The target is prefoldin subunit 6 from Micrurus.

Target sequence: MGEALQKKLQTELDKYQQLQKDMSKCMTARQKLEAQLTENHVVKEELDLLDPSNSVYKLIGPVLVKQDTEEAKATVGKRLEYITGEIKRYETQIQDYERKSEQHRDALGRLQQEFQRTQGKVPVKT

Starting minibinder sequence: SSERRMRYLMFLWILLQISQAEMKELMEKLRGAKSPEEAEKILKEILERMEKNERQFERLAREAA

All structures and binding effects described here come from computation rather than measurement.

Round 1 makes the mutations M23A and F57L in the binder. M23 has no lasting contact with the target, while F57 grazes target Y16 and Q17. The variant complex is predicted to hold together far less tightly than that of the parent, the best design so far. No reliable binding arrangement emerges. Shortening M23 may weaken the binder's own core, but the effects of the two mutations cannot be separated. The starting design remains the parent.

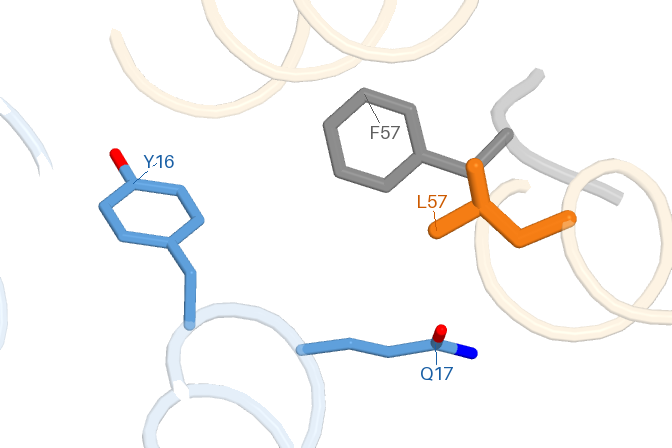
Binder F57L beside target Y16 and Q17, with the old side chain gray, the new one orange and target residues blue. These views use one predicted model apiece and draw its polar contacts as dashes; the text follows the consensus of the predictions, so the two can differ.

Round 2 introduces L30W and M50L. Binder L30 rests against target R30, and binder M50 against target Q20, M23 and S24. The binder with these mutations is expected to bind more avidly than the parent. W30 spreads over target M27, R30 and I94 and hydrogen bonds to target Q31, while L50 keeps only target Q20. The binder also shifts, bringing its L16 against target L108 and its R31 into salt bridges with target E91 and E98. An indole offers both a broad nonpolar face and a hydrogen bond donor, which plausibly suits this mixed surface, although either mutation could drive the gain. Both are carried forward.

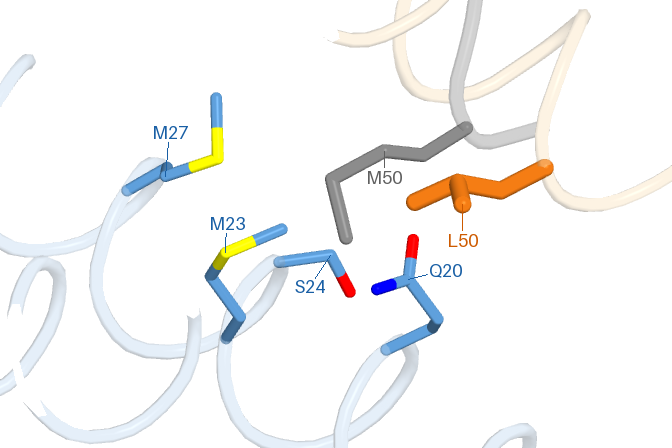
Binder M50L with target Q20, M23, S24 and M27.

Round 3 combines L12G and L50D. Binder L12 touches target L13, and binder L50 touches target Q20. In the prediction, this variant engages the target far less strongly than the parent does, and it has no dependable placement. Glycine removes a nonpolar side chain and tends to loosen a helix, while aspartate puts a charge where leucine was packed. Either could be responsible, and neither is kept.

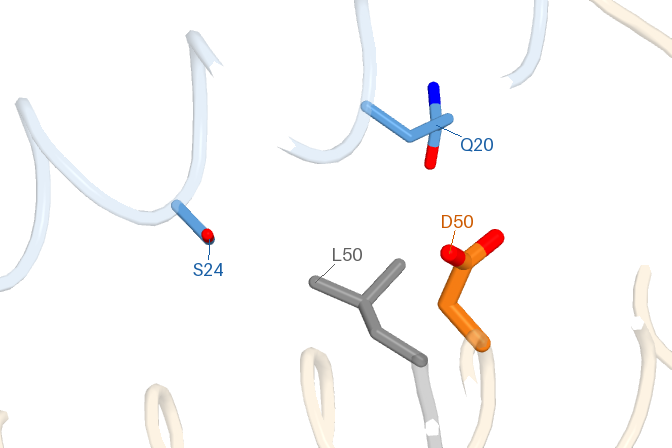
Binder L50D near target Q20 and S24, with the variant overlaid on the parent's pose.

Round 4 pairs F57L with A61W in the binder's second helix. F57 now lies against target L13 and Q17, and A61 has no regular partner on the target. The modelled complex is tighter than the parent's. L57 settles against target Y16, and W61 covers target Q6, L9, Q10 and L13, although binder L12 loses its contact with target L13. The large ring probably helps by reaching surface that alanine cannot. F57L also appears in round 1, so its presence alone does not decide the outcome. This variant becomes the parent.

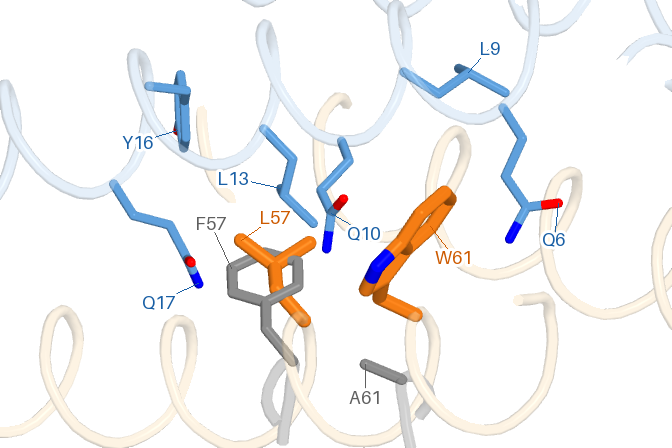
Binder A61W and F57L with target Q6, L9, Q10, L13, Y16 and Q17.

Round 5 tests L16F alone. Binder L16 sits among target Y16, R105 and L108. The mutant is expected to bind far less avidly than the parent. F16 retains only target Y16, and elsewhere binder R5, M6 and W61 lose target F115, Q116 and L13, respectively. The rigid ring apparently fits poorly in the space that leucine fills, disturbing packing well beyond the site. Leucine stays.

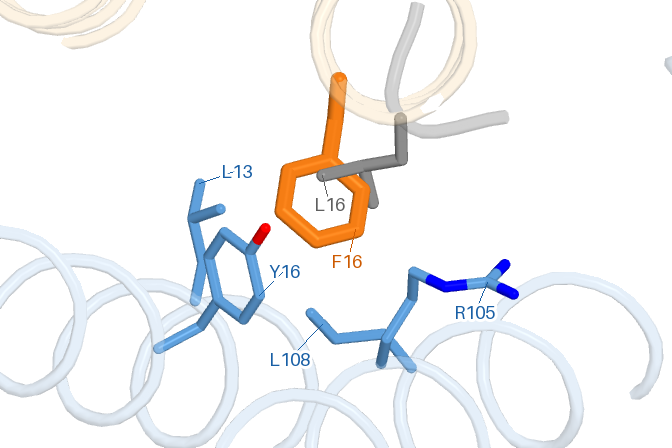
Binder L16F with target L13, Y16, R105 and L108.

Round 6 makes P36Q near the start of the binder's second helix, where the proline touches target T38. The variant is predicted to engage the target more strongly than the parent does. Q36 hydrogen bonds to target Q31 and leans on target A35, while a salt bridge between binder K24 and target E102 disappears. Glutamine's reach and its amide, both absent from proline, seem to outweigh that loss. P36Q joins the parent.

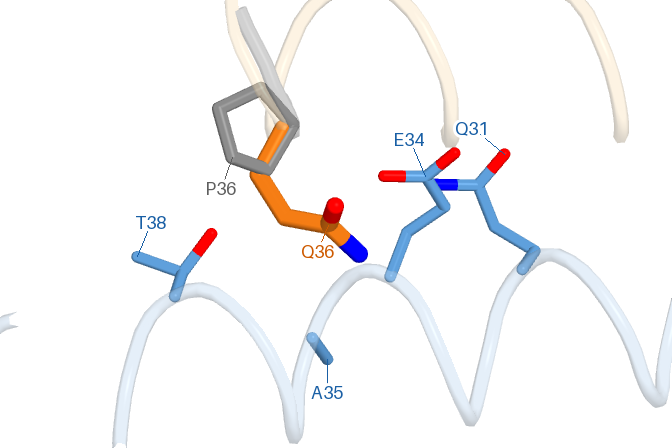
Binder P36Q with target Q31, E34, A35 and T38.

Round 7 introduces R5K. Binder R5 lies against target M1 and F115. The computed complex is about as tight as the parent's. K5 keeps target F115 but not M1, suggesting that the long hydrocarbon stem of either basic residue is adequate here. The parent retains arginine.

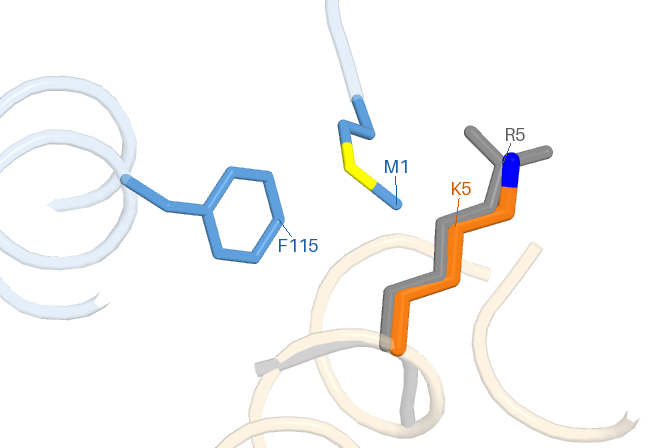
Binder R5K with target M1 and F115.

Round 8 combines W13M and L16D. Binder W13 covers target R105 and G109, beside the contacts of binder L16 with target Y16, R105 and L108. This binder is expected to bind far less avidly than the parent. M13 touches target L108, and D16 forms a hydrogen bond to target Y16 and a salt bridge to target R105. Binder M6 and M10 find new partners, but binder S2, R5 and M6 lose target Q119, F115 and Q116, respectively. The new polar contacts probably cannot repay the lost nonpolar packing and the cost of stripping water from a carboxylate. Both mutations are dropped.

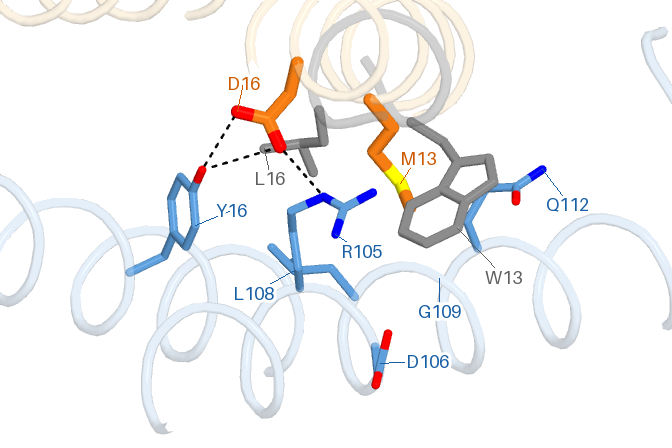
Binder W13M and L16D with target Y16, R105, L108 and G109.

Round 9 makes M27Q and A65N. Binder M27 contacts the target's own M27 and E98, while the binder's terminal A65 just brushes target Q6. The variant is predicted to engage the target less strongly than the parent does. Q27 keeps only target M27, N65 hydrogen bonds to target Q6, and binder L9 parts from target L9. A bond at a mobile chain end may be worth less than methionine's nonpolar packing. The parent is unchanged.

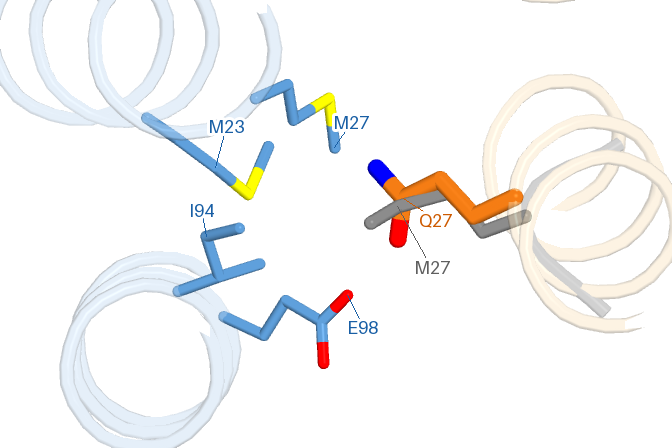
Binder M27Q with target M23, M27, I94 and E98.

Round 10 introduces M6R and E54K. Binder M6 lies along target F115, Q116 and Q119, and binder E54 has a backbone hydrogen bond with target Q17 and a salt bridge with target K21. The modelled complex holds about as tightly as the parent's. R6 preserves methionine's contacts and adds hydrogen bonding to target Q116. K54 loses the salt bridge and only skims target Q17, and binder L57 leaves target Y16. A gain at one site may offset a loss at the other. Neither mutation is adopted.

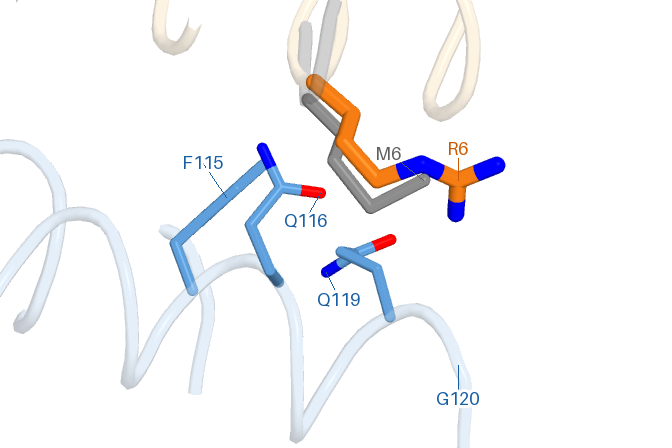
Binder M6R with target F115, Q116, Q119 and G120.

Round 11 pairs Q20E with E54I. Binder Q20 rests on target R105 and hydrogen bonds to it, while binder E54 holds target Q17 and K21. The double mutant is expected to bind far less avidly than the parent. The binder shifts, neither new residue keeps a stable contact, and binder R5 and L57 lose target F115 and Y16. Glutamate might seem a natural partner for arginine, yet no salt bridge forms. Losing polar anchors on both helices is a likely cause, and the parent stands.

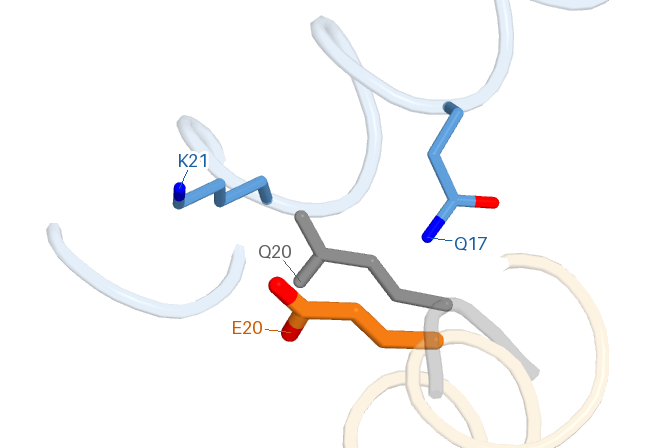
Binder Q20E, with target Q17 and K21 drawn and the parent overlaid on the new pose.

Round 12 makes W30F and R31K. Binder W30 contacts target M27, R30, Q31 and I94, and binder R31 pairs with target E91 and E98. By prediction, the variant engages the target far less strongly than the parent does, and no trustworthy bound structure results. Phenylalanine lacks the indole's donor and some of its area, and lysine spans separate carboxylates less readily than arginine. Either difference could matter, and both mutations are discarded.

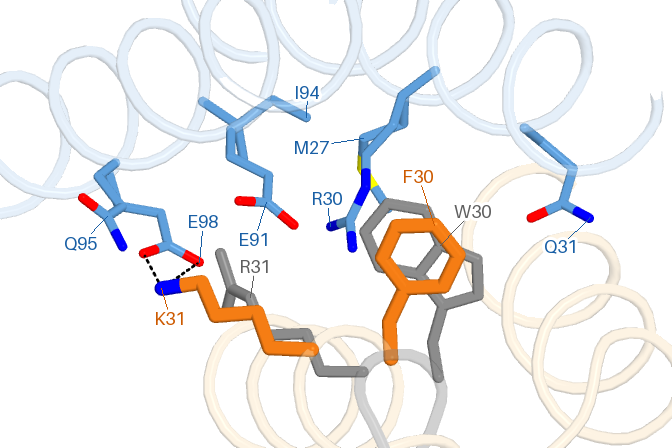
Binder W30F and R31K with target M27, R30, Q31, E91, I94 and E98.

Round 13 combines Q20E with L57E. Binder Q20 bonds to target R105, and binder L57 rests on target Y16. The computed complex is far less tight than the parent's, and its geometry is too uncertain to assign contacts. A charge in place of leucine beside an aromatic ring is plausibly costly. Both variants containing Q20E fare badly, which casts suspicion on it without isolating it. The parent is retained.

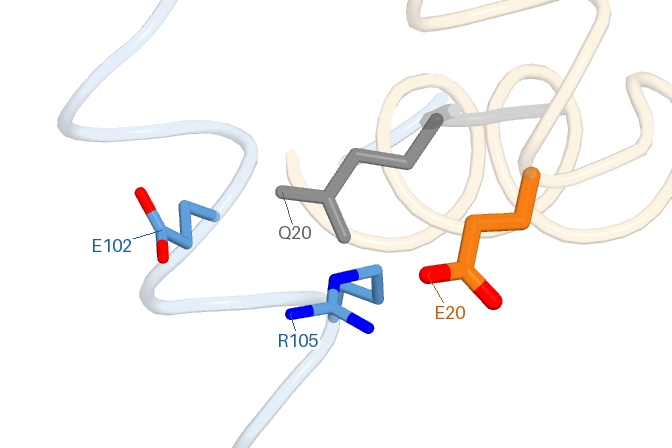
Binder Q20E near target E102 and R105, with the variant overlaid on the parent's pose.

Round 14 applies L16F to a parent that now carries Q36. Binder L16 still meets target Y16, R105 and L108. The mutant is expected to bind far less avidly than the parent. F16 again keeps only target Y16. Binder Q20 switches its hydrogen bond from target R105 to Y16 and binder M10 gains target Q116, while binder R5 and L9 lose target F115 and L9. The agreement with round 5 supports the inference that shape matters here as well as hydrophobicity. Leucine stays.

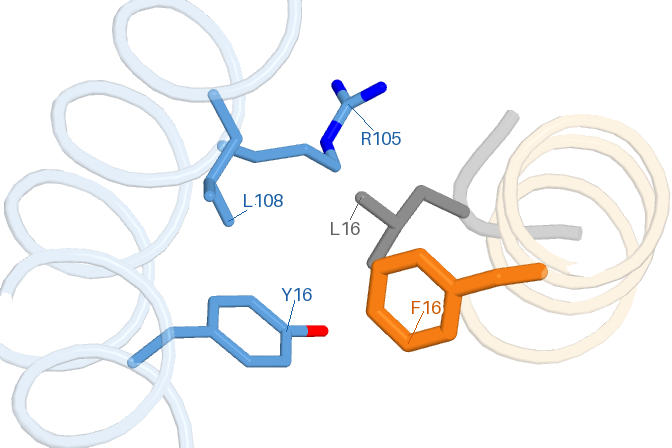
Binder L16F with target Y16, R105 and L108.

Round 15 introduces R5W and L9H. Both binder residues touch target M1 and F115, and binder L9 also meets target L9. The variant is predicted to engage the target less strongly than the parent does. W5 moves to target Q6, and H9 keeps target L9 and F115. The binder shifts, separating its S2, M6 and L57 from target Q119, Q116 and Y16. Added bulk at position 5 or polarity at position 9 may unsettle this nonpolar cluster. Neither mutation is kept.

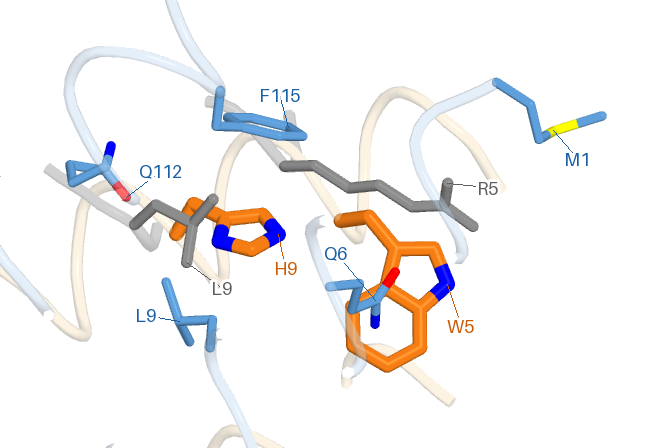
Binder L9H and R5W with target M1, Q6, L9, Q112 and F115.

Round 16 tests E58D. Binder E58 makes only glancing contact with target Q17. The modelled complex is about as tight as the parent's. D58 hydrogen bonds to target Q17, but such a bond at the rim of an interface probably just replaces one with water. The parent keeps glutamate.

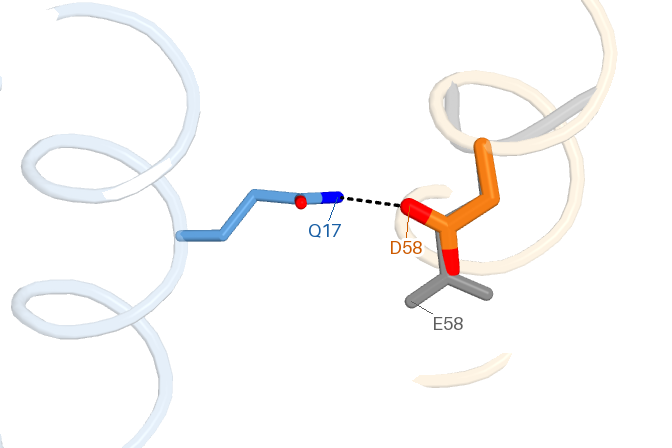
Binder E58D with target Q17.

The best design is the one from round 6. It carries L30W, P36Q, M50L, F57L and A61W, has a confidently modelled interface, and is predicted to bind far more tightly than the starting design.

Final sequence: SSERRMRYLMFLWILLQISQAEMKELMEKWRGAKSQEEAEKILKEILERLEKNERQLERLWREAA

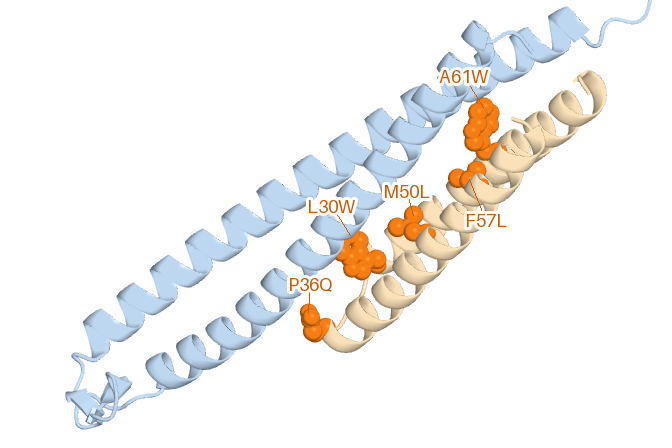
The final complex, with the target pale blue, the binder pale orange and side chains that differ from the start as orange spheres.

For this target, the predictions favor a long nonpolar face with a large aromatic residue toward each end: binder W30 against target M27, R30 and I94, and binder W61 against target L9 and L13. Their indoles also hydrogen bond to target Q31 and Q10, respectively, although neither tryptophan is tested alone. Between them, the favored design has leucine at binder position 16, fitted among target Y16, R105 and L108, with support from binder L9, W13, M27, L50 and L57.

The favored polar residues are those with enough reach to meet a partner: binder Q36 for target Q31, binder Q20 for target R105, and binder R31 for target E91 and E98. Lysine at binder position 5 and aspartate at 58 make little predicted difference. The clearest thing to avoid is phenylalanine at binder position 16. On the weaker evidence of paired mutations, the predictions also disfavor acidic residues at binder positions 16, 20, 50 and 57, and smaller substitutes for W30 and R31.